# Mutating a nanobody against a DUF3047 protein

The starting design was a nanobody whose three CDRs and part of its framework lay against a DUF3047 domain-containing protein from an unclassified Candidatus Tectomicrobia organism. All structures were computed, and each effect comes from comparing modelled interfaces, with nothing measured.

Target, possibly one domain of the full protein: MKVVSENGEAVLRLRSDKAAVSVYREIKLNLAHHPVLTWKWKVTKLPKDGDARVMNLDDQAAGLYVIFPRFPSFVNSQLIGYIWDSNVPEGTVIQSKKNPLVHYVVVRSGGGSMSKWITEERNVLEDYRRVFGQDPPDVGGISVMIDTDDTRAEAESYFARIEFSRTGQANLQPPPNRFVKFQQPELVLPK

Starting nanobody: QVQLVESGGGLVQVGGSLRLSCVVSGSISSLLFMGWYRQAPGKRREMVADIRINGESYYAGSVKGRFTISRDNAKKTSYLQMNNVKPEDTGVYYCRLTNPRGYWGQGTQVTVSS

Modelled complex:
Amino acid sequence: MKVVSENGEAVLRLRSDKAAVSVYREIKLNLAHHPVLTWKWKVTKLPKDGDARVMNLDDQAAGLYVIFPRFPSFVNSQLIGYIWDSNVPEGTVIQSKKNPLVHYVVVRSGGGSMSKWITEERNVLEDYRRVFGQDPPDVGGISVMIDTDDTRAEAESYFARIEFSRTGQANLQPPPNRFVKFQQPELVLPK
Amino acid sequence: QVQLVESGGGLVQVGGSLRLSCVVSGSISSLLFMGWYRQAPGKRREMVADIRINGESYYAGSVKGRFTISRDNAKKTSYLQMNNVKPEDTGVYYCRLTNPRGYWGQGTQVTVSS
């Protein structure tokens, strides 16, 4: 996992060879104020057999996770994972078989848009309500992940410009720029 | 492949002590949350303790003051020190890891006898 420069922009490059590679950033964010998550990503190598529906094929070239702590316990955190899956159709919502507190939202699938920067926009407040049937607590963290541990494949992806914002143009006044930027992916290393 | 292997389970007398270990193996970069769950026969699996990467920890009310969770990030290991054990502590103890994907160990039996 490495920060690289691409066209003058710092971007996160994720590579995996039979591994599980992630980075985490702790935040505190009220989705009532900043419900819209935007990011851009690019996948240059997919784990061919990856399929989030199947226990031993649950690998993704790219995943962006929103973490909802269940204070005071952290292993009971709920997660929404916005994934680029190799085989699961776009728009599919999957409860992880490995961790029922994780729900995947398949934002992209397959190789049709590979090697291109794609900008995504999600209303995380509405996604949480749809998935969990209740209003969310504050967001407590963001993680990006590349995973080829199940399929034992290689994968490569890139992330940039991970930001939360107000509801877009529904607010008639320009909002202050209150973003959590995920620009330093080698984030705080644990002591 | 990522695997969680528990050790240190077994028989322990009421009021005794036991130390469980969980070693994480495989190519994995982040160990965000590590924890211990337990399951008695016919019961739901329940959280016992967890620990964040910065060392902040949380305990279920039933074990607070008796159990201590710790982690060694360099060794990819978590520990559960069980002191003053009671019959209700009997069960299978499972190691848990979140990175953010979830992993479970196979479990280790702890049996508290009179």

Numbering runs sequentially along each chain, without an antibody scheme. CDR1 followed the target strand at A20 to Y24, making backbone hydrogen bonds. CDR2 and framework Y37 met the target loop around P72 to V75. In CDR3, P100 rested against target Y65, L79 and M145, while R101 formed salt bridges with target D59, D147 and D150. Each trial was compared with the reference, the best design up to that point, beginning with this one.

## Trial 1: Y58G

Y58G, in CDR2, left predicted affinity about the same. The tyrosine had leaned on target P72 and S73, whereas glycine only grazed P72. Binder M47 and D50 picked up contacts with that loop, perhaps compensating. The starting design remained the reference.

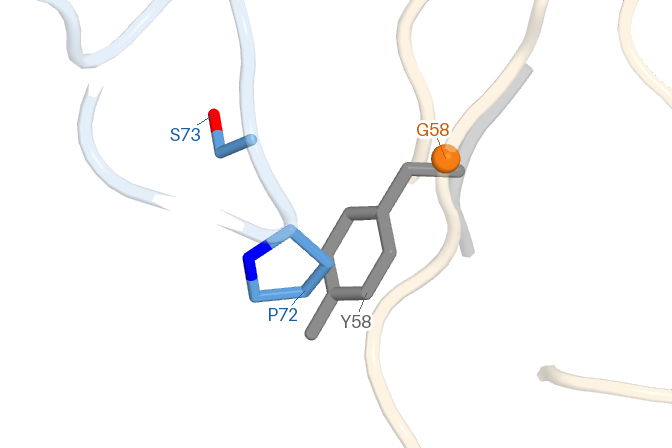
Y58G beside target P72 and S73, with the old side chain in gray, the new in orange and target residues in blue. These views use one predicted model apiece and draw its polar contacts as dashes; the text counts only contacts that most of the models share.

## Trial 2: Y103S

Predicted affinity was lower with Y103S. This CDR3 tyrosine had only brushed target A20, M145 and D147, and serine made no lasting contact. The nanobody moved, gaining contacts through L32 and F33 but losing backbone hydrogen bonds to target A20 and D149. The ring may have supported CDR3 more than it gripped the target, and it was retained.

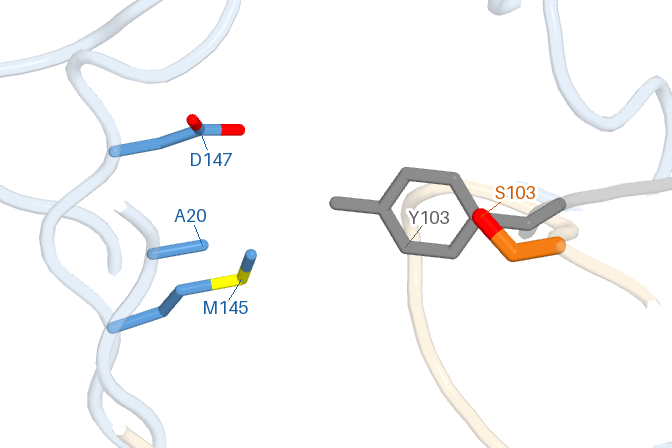
Y103S with target A20, M145 and D147.

## Trial 3: Y58F

Y58F made no appreciable difference to predicted affinity and was not adopted. Phenylalanine met target P72 and S73 just as tyrosine had. Together with the glycine result, this suggested that neither the hydroxyl nor the ring was essential in the starting pose.

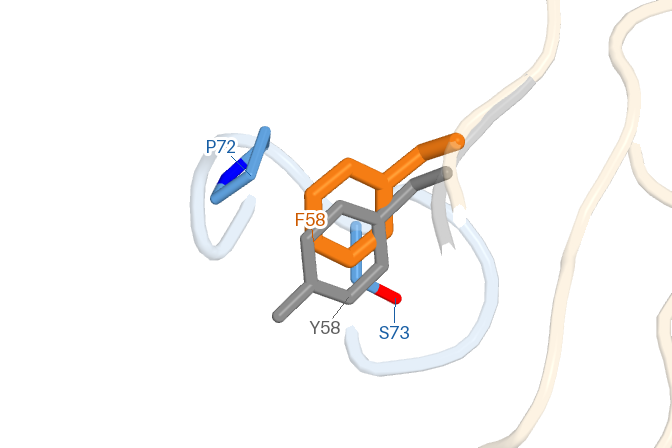
Y58F next to target P72 and S73.

## Trial 4: S30I

With S30I, in CDR1, predicted affinity was higher. Serine had hydrogen-bonded to target S22; isoleucine gave up those bonds and lay across S22, V23 and Y24, a strand surface that apparently suited a branched hydrophobic group.

The nanobody also resettled. Binder L32 reached target I67, and F33 reached P69 and S73, while the backbone bonds from binder V2 to D149 and from S29 to A20 disappeared. Y103S had produced these same changes with the opposite outcome, pointing to the isoleucine's own packing as an important part of the gain. S30I became the reference.

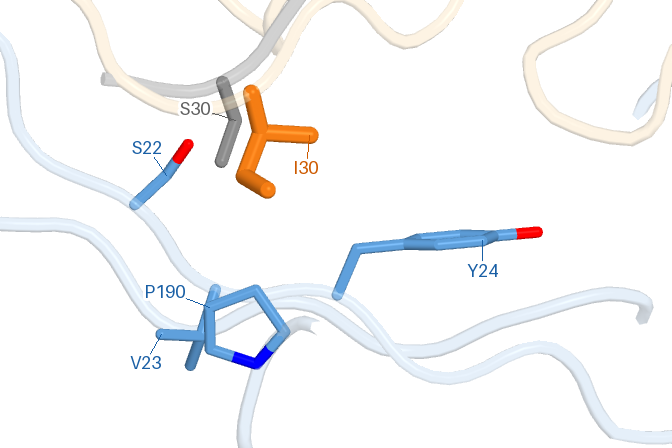
S30I with target S22, V23, Y24 and P190.

## Trial 5: D50V

D50V gave much lower predicted affinity and was discarded. The CDR2 aspartate had sat against target F71, S73 and F74, hydrogen-bonding to both the side chain and backbone of S73. Valine cannot make those bonds and touched only V75, with the nanobody displaced. Although flanked by aromatic rings, this spot seemed to need a polar anchor.

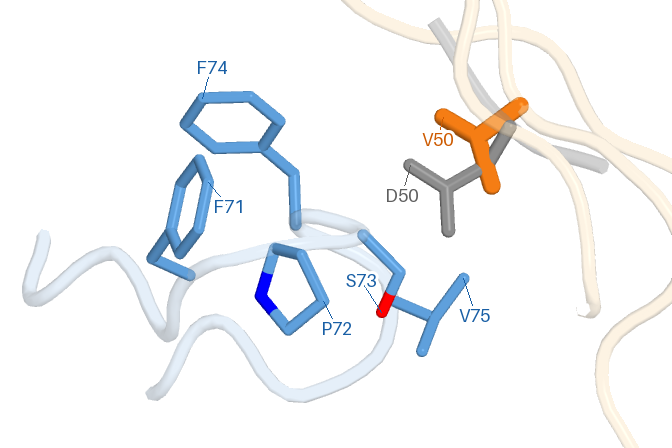
D50V at the target loop of F71, P72, S73, F74 and V75.

## Trial 6: G102Q

Predicted affinity fell with G102Q, in CDR3. Glycine had made only glancing contact with target K98 and N99, while glutamine pressed against N99 and hydrogen-bonded to it. The added contacts do not explain the loss, though stripping water from an amide can cost more than a new bond returns. Glycine stayed.

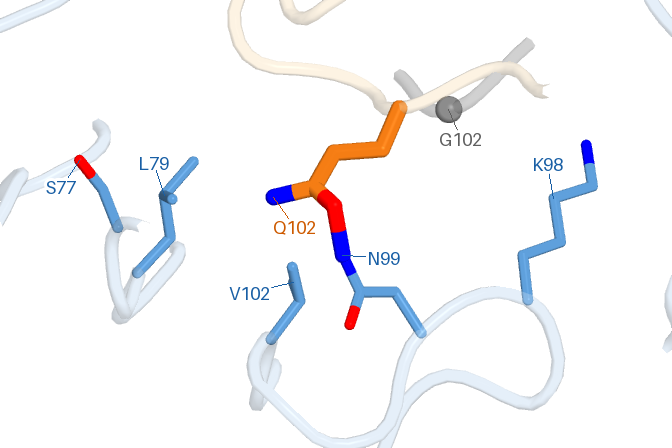
G102Q among target S77, L79, K98, N99 and V102.

## Trial 7: I53N

I53N lowered predicted affinity. The CDR2 isoleucine had rested on target Y24, but asparagine found no stable partner. The nanobody shifted, and its L32 and F33 lost their hold on target I67, P69 and S73. Nonpolar contact with Y24 probably helped steady the pose, and I53 was kept.

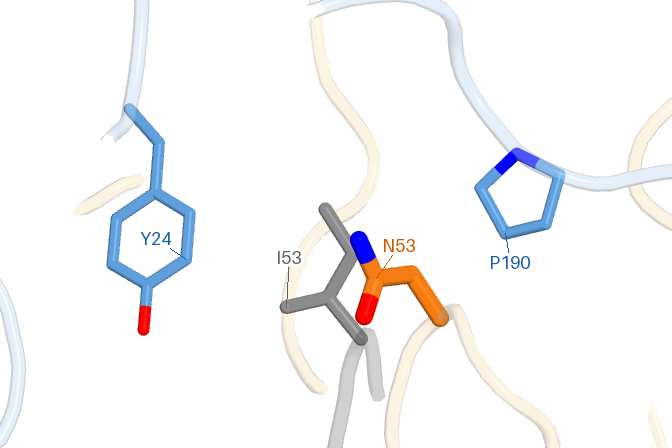
I53N near target Y24 and P190.

## Trial 8: G102Y

For G102Y, predicted affinity was far lower. Glycine had lain at the edge of target K98 and N99, but the tyrosine variant could not be placed reliably, so its contacts are unknown. A large, rigid ring may not have fitted there. The reference was unchanged.

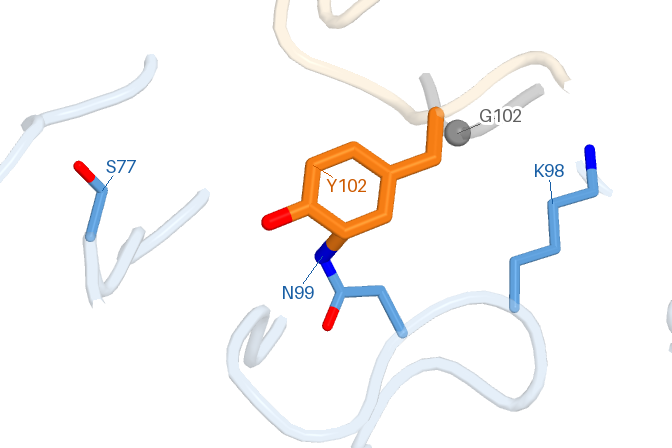
G102Y with target S77, K98 and N99.

## Trial 9: I30K

I30K brought a steep drop in predicted affinity and was rejected. Lysine kept contact with target S22 but lost V23 and Y24, and the nanobody regained backbone bonds of the starting pose at the expense of L32 and F33 contacts. With serine, isoleucine and lysine compared, this site appeared to prefer compact hydrophobic bulk to a polar or charged group.

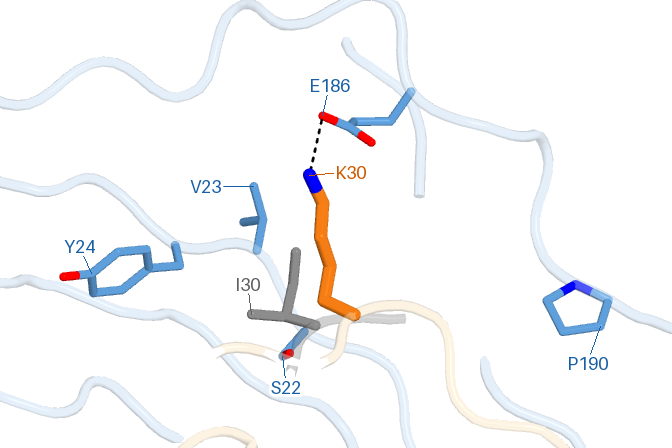
I30K with target S22, V23, Y24, E186 and P190.

## Trial 10: R52W

Predicted affinity was lower after R52W, in CDR2. Arginine had lain along target P69 and F71. Tryptophan touched I67, P69 and F74 and hydrogen-bonded to Y24, but binder F33 lost P69 and S73, and Y37 lost F74. The indole seemed to compete with its neighbours for the same surface, and arginine stayed.

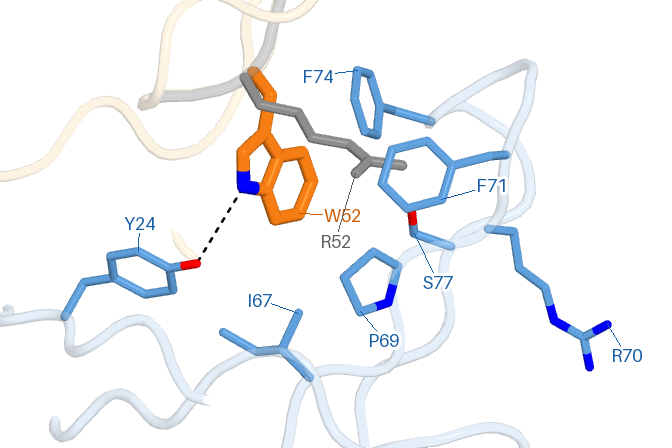
R52W amid target Y24, I67, P69, R70, F71, F74 and S77.

## Trial 11: G35V

G35V left predicted affinity much lower. Glycine, at the end of CDR1, had just skimmed target F74. Valine met V75 instead, as the nanobody moved and its L32 and F33 lost contacts. Having no side chain here probably left room for F74, and the mutation was dropped.

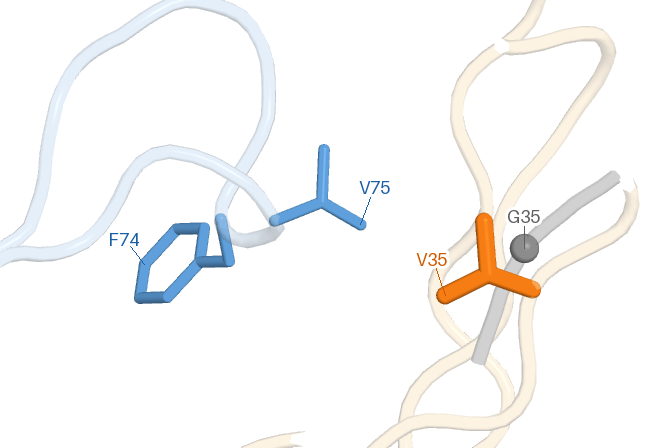
G35V beside target F74 and V75.

## Trial 12: L97P

With L97P, predicted affinity declined. The CDR3 leucine had been only marginally in contact with target F74, and proline had no persistent partner. Binder R101 lost its hydrogen bond to the backbone of target D58, and L32 lost I67, so proline may have acted indirectly by reshaping the loop. Leucine was retained.

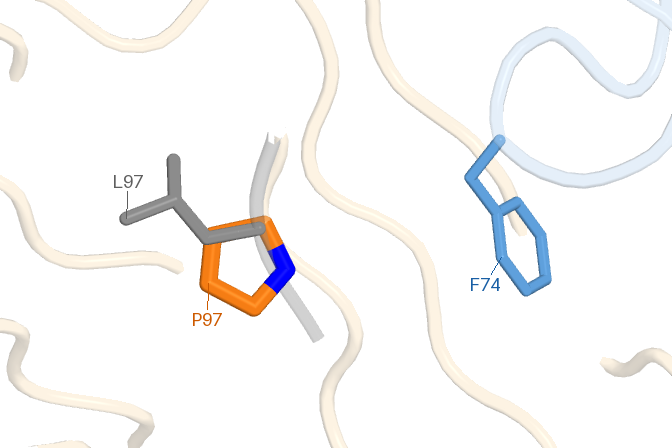
L97P near target F74.

## Trial 13: R96F

R96F produced far lower predicted affinity. Arginine, at the base of CDR3, had lain against target F74. Phenylalanine lost that contact and only brushed target N99, while binder N54 lost its hydrogen bond to target E26. An aromatic partner for F74 might seem attractive, but the ring evidently could not follow arginine's flexible path. The reference still carried S30I alone.

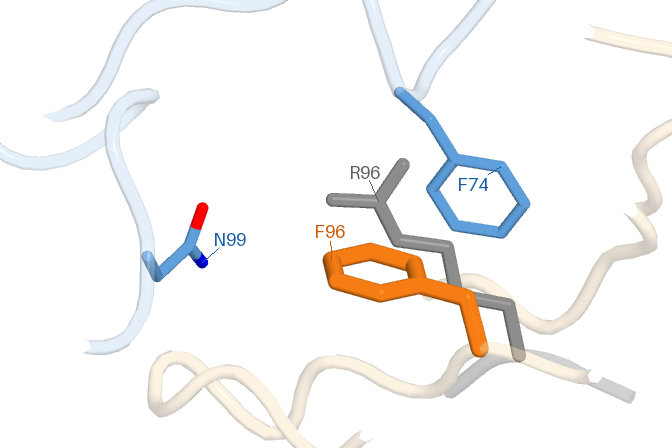
R96F with target F74 and N99.

## Trial 14: T98M

T98M raised predicted affinity. The CDR3 threonine had scarcely reached target F74 and N99, whereas methionine nestled against F74, L79, N99 and L101. Its longer, flexible, nonpolar side chain plausibly filled a largely hydrophobic space that threonine had left open. The design with S30I and T98M became the reference.

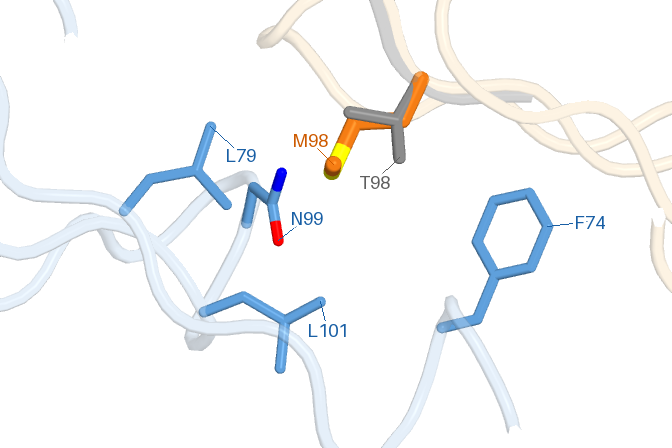
T98M among target F74, L79, N99 and L101.

## Trial 15: R96P

Predicted affinity was much lower with R96P, which was not kept. Proline still touched target F74, so that contact alone was insufficient. Farther away, binder S27 lost target A19 and A20, and I30 lost S22. Taken with R96F, this suggested that arginine helped organize the binding loops, though the contacts do not show how.

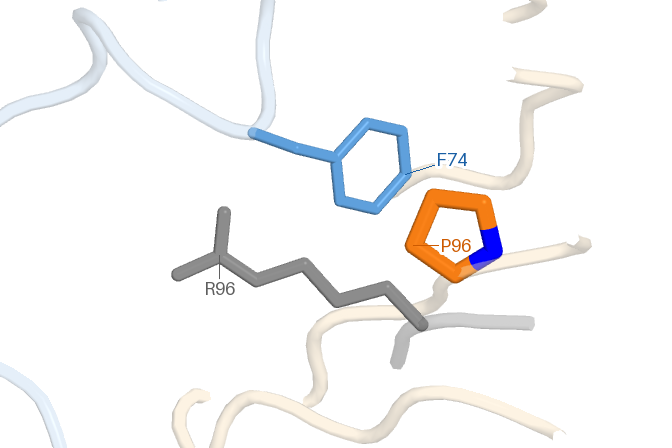
R96P against target F74.

## Trial 16: G102L

G102L gave higher predicted affinity. Where glycine had only skirted target K98 and N99, leucine made firm contact with F74 and N99. Binder R101 gained a salt bridge to target D149, although M98 let go of L79. Leucine may have offered nonpolar surface without glutamine's polarity or tyrosine's bulk, but those were tried before T98M, which could also have mattered. G102L was carried into the reference.

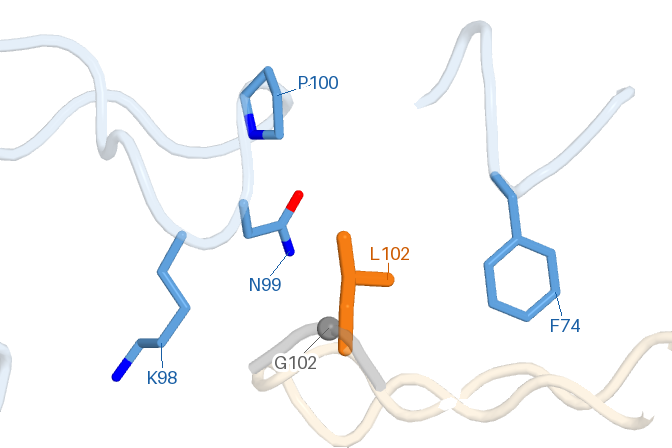
G102L with target F74, K98, N99 and P100.

## Trial 17: Y58P

Y58P made predicted affinity far lower. Tyrosine had by now covered target F71 and P72. Proline kept only F71, and binder D50, R52 and E56 all lost their contacts with that ring. Since glycine had been tolerated, backbone distortion of CDR2 is a likely cause, although the tyrosine may also have mattered more in this later pose. The reference stood.

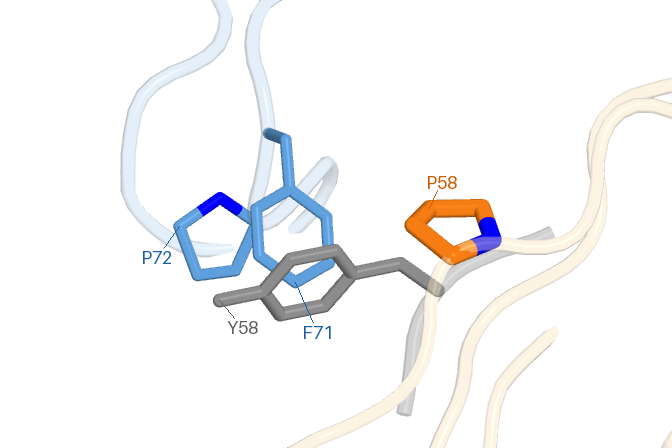
Y58P beside target F71 and P72.

## The final design

The best design combined S30I, T98M and G102L. Its predicted affinity was far higher than that of the start, and its interface was modelled with confidence.

Final nanobody: QVQLVESGGGLVQVGGSLRLSCVVSGSISILLFMGWYRQAPGKRREMVADIRINGESYYAGSVKGRFTISRDNAKKTSYLQMNNVKPEDTGVYYCRLMNPRLYWGQGTQVTVSS

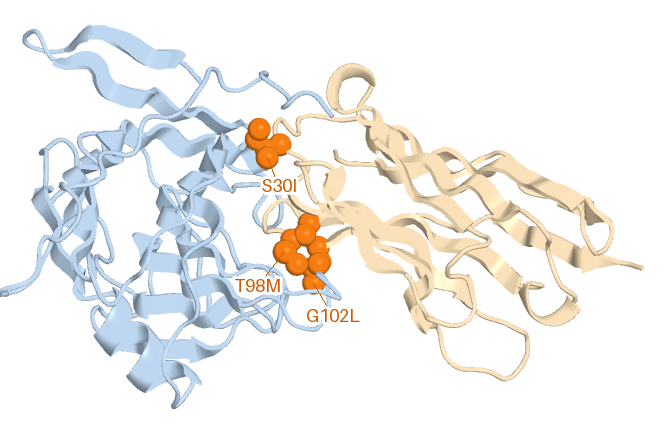
The whole final complex, with the target in pale blue, the binder in pale orange and side chains that differ from the start as orange spheres.

## What this target wants from a binder

The predictions favored moderate nonpolar side chains on two target surfaces. The strand at S22 to Y24 suited binder I30, with L32 and I53 also against Y24. Target F74 was the hub, surrounded by binder F33, Y37, D50, R96, M98 and L102, with G35 apparently leaving it room.

They also favored keeping D50 as a hydrogen-bonding partner for target S73, arginine at binder positions 52 and 96, and tyrosine at 103. Binder P100 on the hydrophobic patch at target Y65, L79 and M145, and R101 among target D59, D147, D149 and D150, looked well matched but were never mutated.

The predictions argued against polar or charged groups at binder positions 30 and 53, glutamine at 102, valine at 35 or 50, aromatic replacements at 52, 96 or 102, and proline at 58, 96 or 97. Added contacts tended to help when they were nonpolar and fitted without crowding the rest of the interface.